Client: The target is a polyketide cyclase from an unclassified Rhizobacter: MLQDVRIVTTSIAVPWQVVYEFARQPSLLPQWASGLAAGIVEEDGRWFGDSPMGRVQIEMAPDNPYGVLDHDVTLPDGTVFSNPMRAVANGDGCELSFTVFRADGVDSAQFEKDCAHVAGDLQALKRLMESRAHR

The starting nanobody, numbered sequentially, is: QVQLVESGGGLVQAGGSLRLSCAASGSIGSDNVMGWYRQAPGKQRELVAAINSGGSAKYADSVKGRFTISRDNAKNTVYLQMNSLKPGDTAVYYCNLEYFLGRLRATYWGQGTQVTVSS

A model of the two together, with the target as the first chain:
């Protein structure tokens, strides 16, 4: 059975390769991913952040030429959540997308809130990228 | 895992005031919602007030003008000032945290604190 889905997008006035290179670096997540604002640490090539969910591991997709920014979040109990995220060209800029599936038991109002929080993080990344380009 | 520690409940006469506090342990990110729900015997748990990290608050109609929610982000603490209390405000009050990590959401509850308003 298919889940309801929202593809949350933002357009960024910065070449997509620049956005991709910034967003793929786990060390830079605290600058735009609000849930990890307190920081992220590297241990043996793996990245961890403290959170209300416990200590979570973040694993980015390998470096690639396609703008794939897919990443896994692993909870302390070993549960893995995969997040499809893409940066593609939009003219001279970037179209950034994040796919949000509606989990079982999530009503429409909560799903809209979940999407809004993702949109907030993407807007933070947009503002950060565009401010760096004007320097 | 986060823990929510509530305080400030108790017995008060109608027309009186109480101030509830709830502190969240550890890191809770910069984009979350804290709030208060209440549950009276035989009734469903209902929202009382919620406040986001930016200070934007929402209230149940039954408490508007009497209750004020506020938060101290440096202490990860939310407060509920309850004025002009009525017997109908008698309930267990639960602290609530909604935390977001990308598309992931987690909801946490305190153990509850009893508020009893005598007539």
């Amino acid at each position: 059975m298919l889940q309801d889905v929202r593809i949350v997008t933002t357009s960024i006035a910065v070449p997509w390769q620049v956005v991709y290179e910034f967003a793929r670096q786990p060390s830079l997540l605290p600058q735009w991913a609000s849930g990890l604002a307190a920081g992220i640490v590297e241990e043996d090539g793996r990245w961890f952040g403290d959170s209300p969910m416990g200590r979570v591991q973040i694993e980015m997709a390998p470096d690639n030429p396609y703008g794939v920014l897919d990443h896994d979040v692993t909870l302390p109990d070993g549960t893995v959540f995969s997040n499809p995220m893409r940066a593609v060209a939009n003219g001279d800029g970037c179209e950034l997308s994040f796919t949000v599936f509606r989990a079982d038991g999530v009503d429409s109002a909560q799903f809209e809130k979940d999407c809004a929080h993702v949109a907030g993080d993407l807007q933070a990344l947009k503002r950060l990228m565009e401010s760096r380009a004007h320097r | 895992q986060v823990q929510l520690v509530e305080s400030g409940g108790g017995l008060v006469q109608a027309g009186g005031s109480l101030r509830l506090s709830c502190a969240a342990s550890g890191s809770i990110g910069s984009d979350n919602v804290m709030g208060w729900y209440r549950q009276a015997p035989g009734k469903q748990r209902e929202l009382v007030a919620a406040i986001n990290s930016g200070g934007s608050a929402k209230y149940a109609d039954s408490v508007k003008g009497r209750f004020t929610i506020s938060r101290d982000n440096a202490k990860n603490t939310v407060y509920l000032q309850m004025n002009s209390l009525k017997p109908g405000d008698t309930a267990v009050y639960y602290c609530n945290l909604e935390y977001f990590l990308g598309r992931l959401r987690a909801t946490y509850w305190g153990q509850g604190t009893q508020v009893t308003v005598s007539s």

Consultant: However plausible they sound, all the structures and binding effects here are computed rather than measured.

Client: Suppose someone swaps in S30G/G102D. Is that an upgrade for binding?

Consultant: Yes, a predicted upgrade. In CDR3, Gly102 hardly reaches the target, whereas Asp102 hydrogen-bonds to the target's His71 and Asn83 and rests against Phe98. In CDR1, residue 30 shifts its backbone hydrogen bond from target Ser34 to Gly35. Either substitution could be responsible, and this mutant becomes the template.

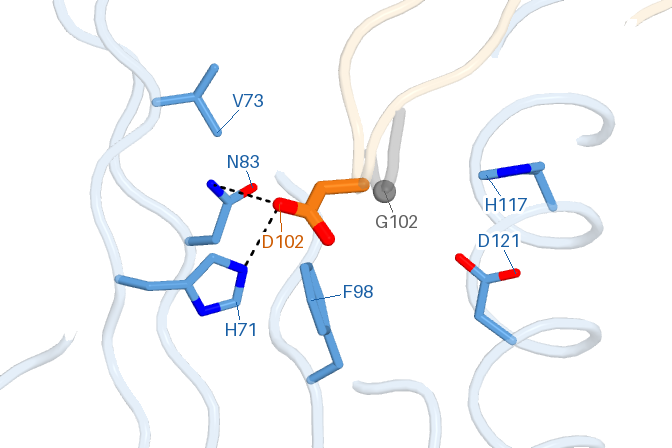
G102D, with the old side chain gray, the new one orange, and target residues including His71, Asn83 and Phe98 blue. Each close-up shows one of several predicted models, with close polar atoms joined by dashes; only those that persist from model to model count as bonds in the text.

Client: Is D31R/Y99Q something I'd regret ordering?

Consultant: Probably; predicted binding gets far worse. Arg31 gains a salt bridge to target Asp121. But Tyr99 hydrogen-bonds to the target's Gly35 backbone and lies against Ser51, Pro52 and Met53, and Gln99 keeps only Pro52. Losing the broad ring may outweigh the new charge pair.

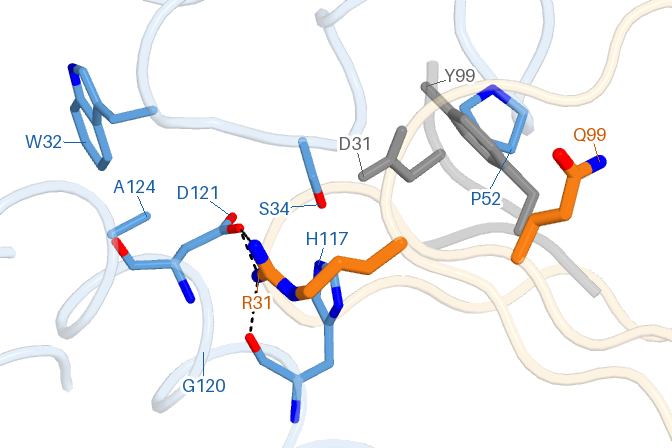
D31R/Y99Q, with target Ser34, Pro52, His117 and Asp121.

Client: After D31R/Y99R, does the binder attach better than before?

Consultant: No, it is expected to attach far less well. This mutant has no reliable placement, so its contacts are unknown. It again gives up Tyr99's ring, but both mutants also share Arg31, so the blame can't be separated.

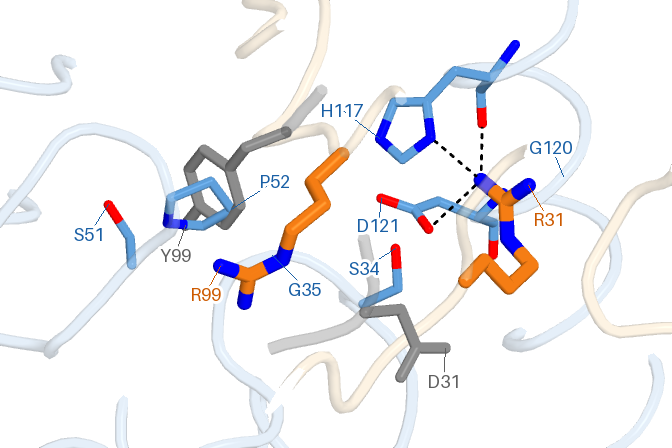
D31R/Y99R, with target Ser34, Gly35, Pro52 and Asp121.

Client: Predict the consequence of D31N/F100W for target engagement.

Consultant: Weaker engagement is expected. Trp100 adds a hydrogen bond to target Asp114, which phenylalanine's ring cannot offer. Residue 31, however, loses its backbone bond to target Ser34, and the binder's Val2 and Ser27 lose theirs to the target's Ser51–Pro52 backbone. Those losses may tip the balance.

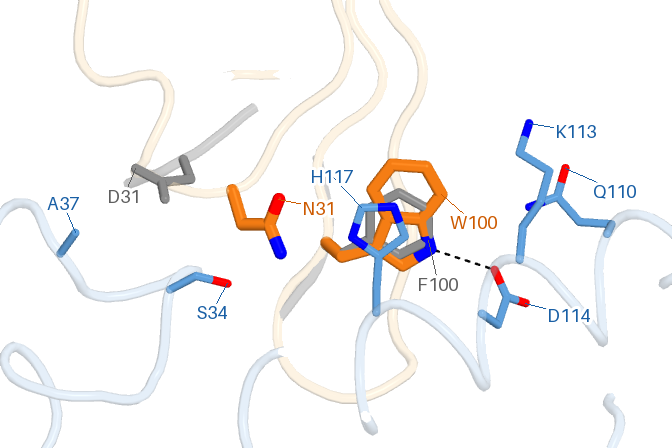
D31N/F100W, with target Ser34, Lys113, Asp114 and His117.

Client: Characterise the effect of G30K/L104F on binding.

Consultant: Very unfavourable: modelled binding suffers badly. Lys30 brings a long side chain against target Ser34 and Ala37, and neighbouring Asp31 loses its backbone bond to Ser34. Phe104 keeps leucine's contacts with target Met53 and Phe81 but trades Val73 for Leu75. Extra bulk may fit poorly at either site.

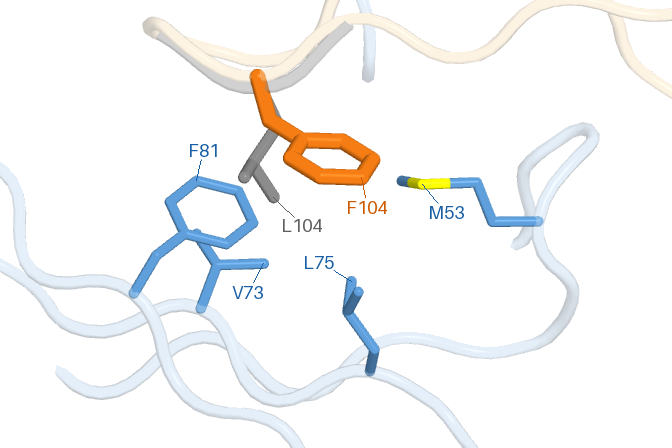
L104F, with target Met53, Val73, Leu75 and Phe81.

Client: Would swapping in D102V/Y108L be an upgrade?

Consultant: No, a large predicted downgrade, without a dependable structure. Valine's side chain cannot reproduce Asp102's hydrogen bonds to target His71 and Asn83, and leucine lacks the hydroxyl and ring of Tyr108, which bonds to and covers target Pro52. Either loss could matter.

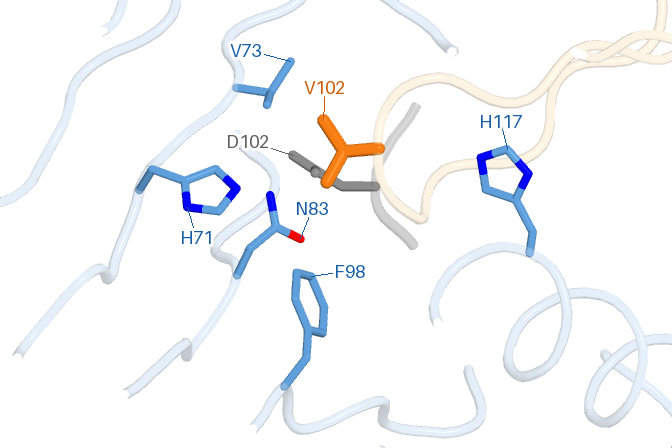
D102V, with target His71, Asn83 and Phe98.

Client: Would I regret ordering R103G/A106G, binding-wise?

Consultant: Not really; computed binding is about unchanged, and the template stays. Arg103's hydrogen bond to the target's Ser82 backbone gives way to one from Gly103's backbone to target Asn83, while Gly106 loses most of alanine's contact with target Met53. Binder Asp31 gains a bond to target His117, which may compensate. Neither removed side chain seems essential in this template.

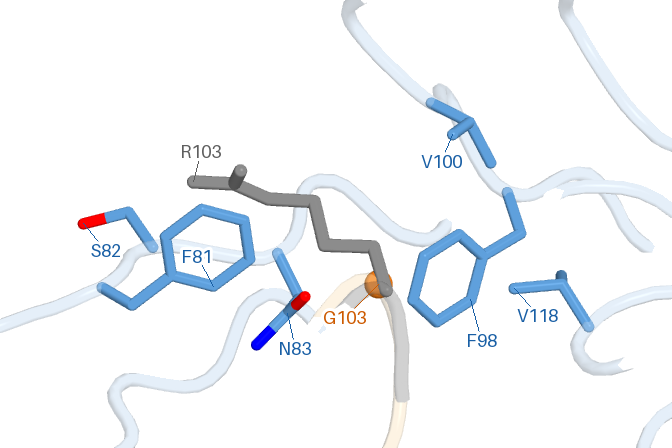
R103G, with target Phe81, Ser82 and Asn83.

Client: Does the binder attach better after Y99Q/R103P?

Consultant: No, the prediction is much poorer attachment, with no clear binding position. Tyr99's ring is again missing from the target's Gly35 and Pro52 loops. Since position 103 can do without arginine, any harm from proline might come from constraining the CDR3 backbone.

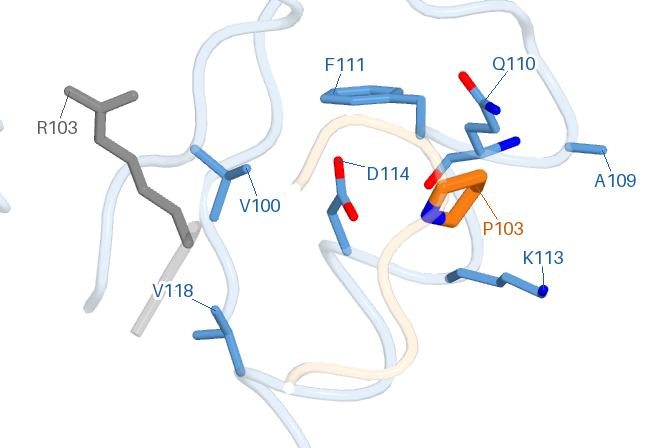
R103P laid onto the template's pose, with target Val100, Gln110 and Asp114.

Client: What do you predict G30L/R103V does to engagement?

Consultant: Far weaker engagement is expected, and no trustworthy contacts explain it. Leucine might crowd the spot where Gly30 bonds to the target's Gly35 backbone, or branched valine might suit the binder's loop beside target Ser82 less well than arginine or glycine.

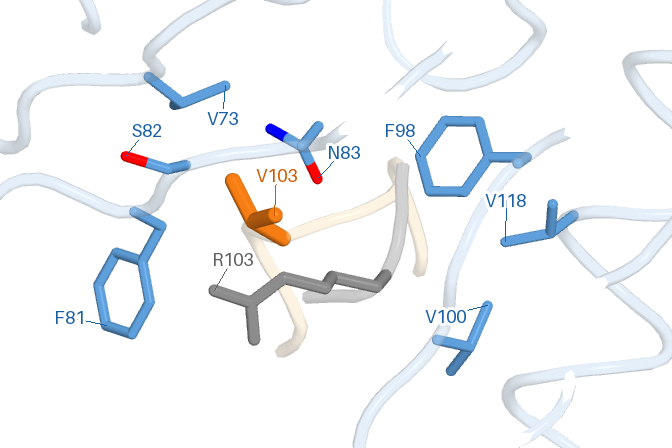
R103V laid onto the template's pose, with target Ser82, Asn83 and Phe98.

Client: Characterise the effect of F100W/D102G.

Consultant: Favourable: predicted binding improves, making this the template. Like phenylalanine, Trp100 lies against target Lys113 and His117, but it also hydrogen-bonds to Asp114, presumably through its indole NH. Returning to Gly102 surrenders the bonds to target His71 and Asn83, yet removes a negative charge near Asp121, and binder Arg103 now bonds to Asn83. Asp102 is evidently dispensable. Since Trp100 also appears in the poorer D31N/F100W mutant, the credit stays with the pair.

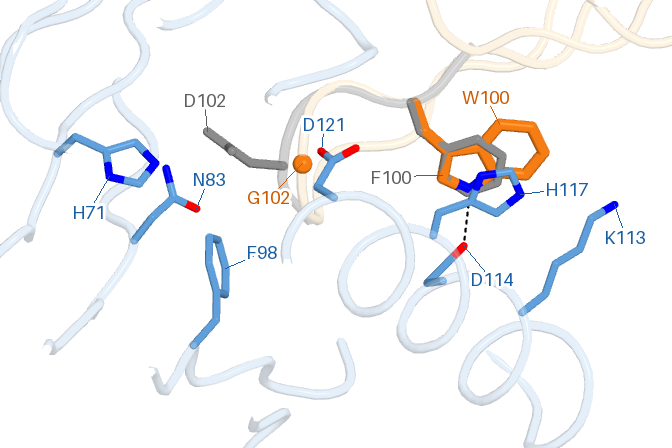
F100W/D102G, with target Asn83, Asp114, His117 and Asp121.

Client: Suppose G30T/L104D goes in. Is that an upgrade?

Consultant: No, a steep predicted downgrade, and the complex can't be modelled with confidence. Leu104 sits on a greasy patch of target Met53, Val73 and Phe81, where burying aspartate's charge should be costly. Threonine may also crowd the target loop beside Gly30.

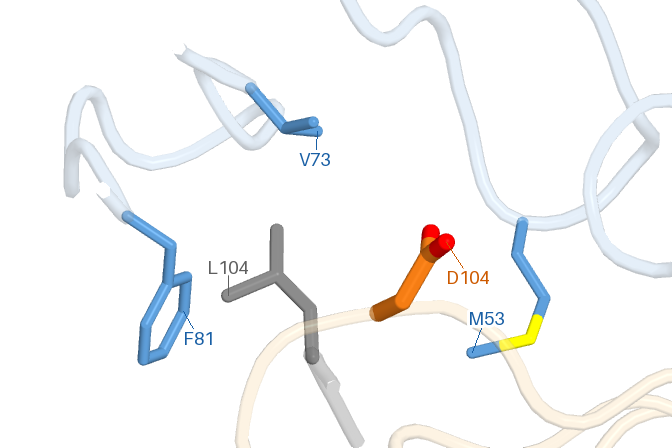
L104D, with target Met53, Val73 and Phe81.

Client: Is G29Y/W100Y an order I'd regret?

Consultant: Probably; modelled binding falls sharply. Tyr100 keeps target His117 but loses tryptophan's contact with Lys113 and bond to Asp114. Tyr29 reaches target Pro52, which glycine doesn't, while the binder's Ile28 and Leu97 lose touch with it. The new ring may merely displace existing contacts.

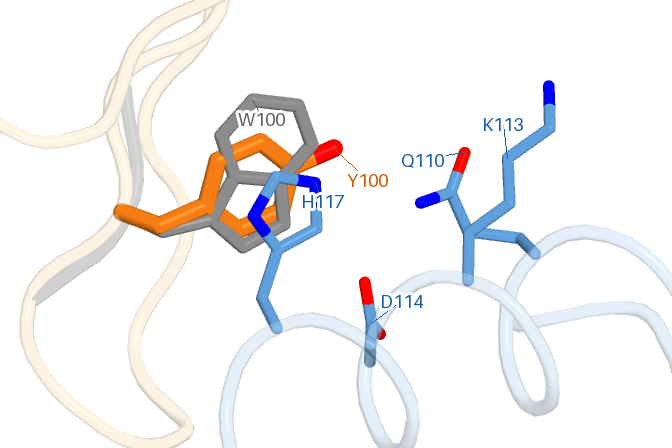
W100Y, with target Lys113, Asp114 and His117.

Client: With G29P/Y99H, does the binder attach better?

Consultant: No, it is predicted to attach much less well, and its placement is uncertain. Histidine is aromatic but shorter and more polar than Tyr99, so it may fail to span target Gly35 and Ser51–Met53. Proline in place of flexible Gly29 could also distort CDR1.

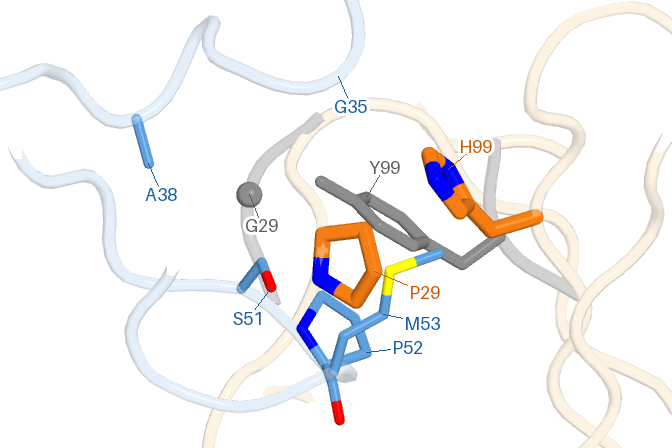
G29P/Y99H laid onto the template's pose, with target Gly35, Ala38, Pro52 and Met53.

Client: Predict the consequence of D31W/Y108N.

Consultant: Much weaker engagement is expected, with no credible pose to inspect. In the template, Asp31 hydrogen-bonds to target Ser34 and His117, where tryptophan may be too large. Asparagine is probably too short to replace Tyr108 against target Pro52.

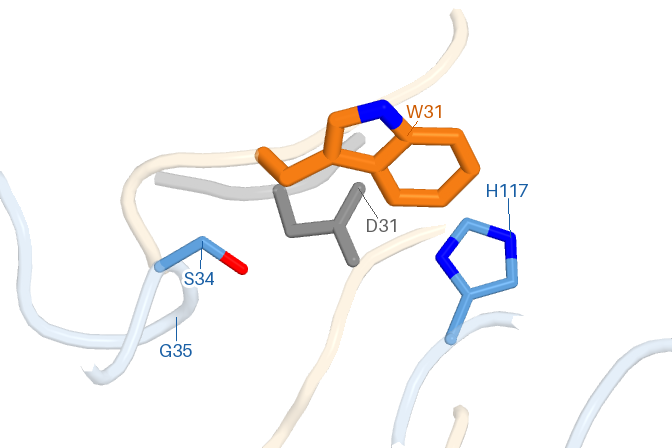
D31W laid onto the template's pose, with target Ser34, Gly35 and His117.

Client: How would you characterise E98D/R103L?

Consultant: Strongly unfavourable for predicted binding, and the new contacts can't be trusted. Shortening binder Glu98 may break its salt bridge to target Lys113. Leucine's side chain also cannot supply the hydrogen bonds Arg103 makes to target Ser82 and Asn83 in this template.

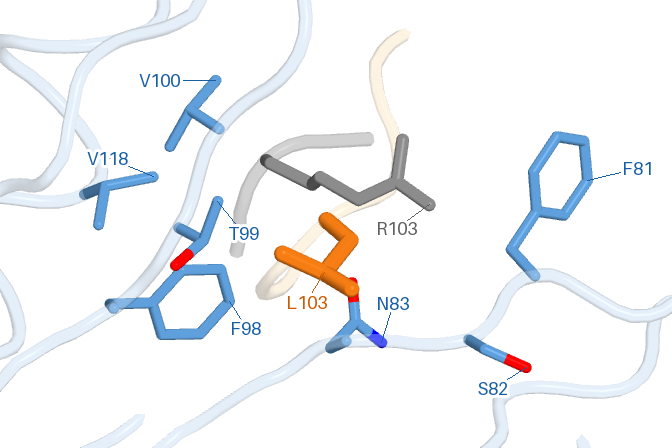
R103L laid onto the template's pose, with target Ser82, Asn83, Phe98 and Val100.

Client: Suppose someone swaps in G29I/R105Y. Is that an upgrade?

Consultant: Yes, a predicted upgrade, and the new template. Where Gly29 only grazes the target, Ile29 settles against its Ala37 and Ala38. Tyr105 keeps arginine's contact with target Gln110 but loses the Asp114 salt bridge. Binder Glu98 also loses its bridge, while Leu101 gains contact with target Val56. Added nonpolar packing may outweigh the lost charge pairs, though neither substitution is isolated.

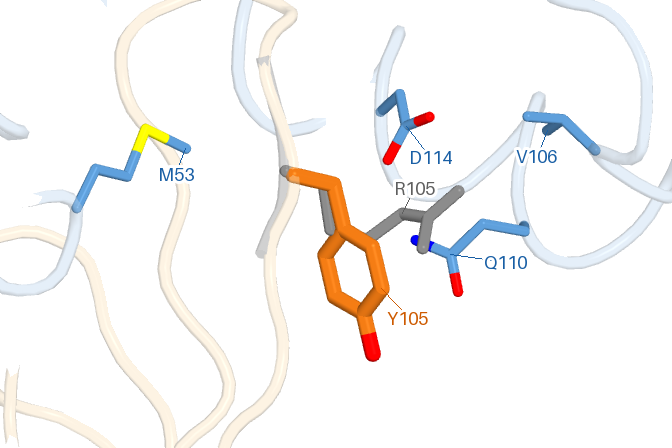
R105Y, with target Gln110 and Asp114.

Client: Which design is best overall?

Consultant: That one, carrying G29I/S30G/F100W/R105Y relative to the start. It is predicted to bind far better than the starting nanobody, with a confidently modelled interface: QVQLVESGGGLVQAGGSLRLSCAASGSIIGDNVMGWYRQAPGKQRELVAAINSGGSAKYADSVKGRFTISRDNAKNTVYLQMNSLKPGDTAVYYCNLEYWLGRLYATYWGQGTQVTVSS

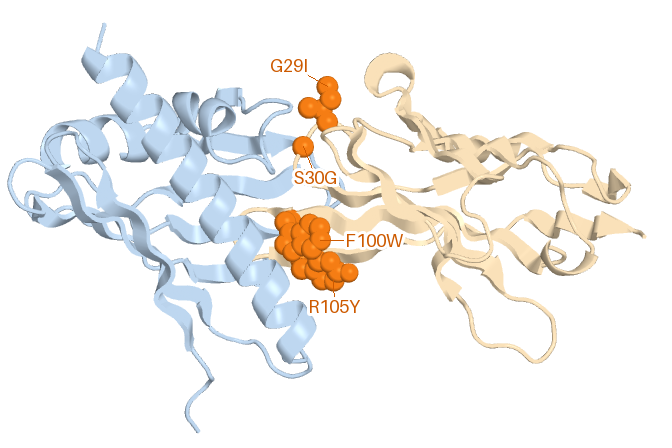
The whole final complex, with the target pale blue, the binder pale orange and side chains that differ from the start as orange spheres.

Client: What does this target want from a binder?

Consultant: The predictions favour a largely aromatic and nonpolar CDR3 with well-placed hydrogen bonds. Tyr99 and Tyr108 cover the target's Pro52 loop and bond to exposed target backbone. Leu101 meets target Leu36, Met53 and Val56, and Leu104 meets Met53, Val73 and Phe81. Trp100 offers the target's helix both a ring for His117 and a donor for Asp114. With glycine at 102, Arg103 bonds to target Ser82 and Asn83, although glycine at 103 is tolerated in an earlier template. Position 105 needn't be charged.

In CDR1, they favour aliphatic Ile29 against the target's two alanines, tiny Gly30, and Asp31 bonding to target Ser34 and His117.

They disfavour replacing Tyr99, Tyr108 or Asp31, adding bulk at 30, placing aspartate or phenylalanine at 104, and putting proline or branched nonpolar residues at 103. Because the substitutions all come in pairs, each single-position preference remains an inference.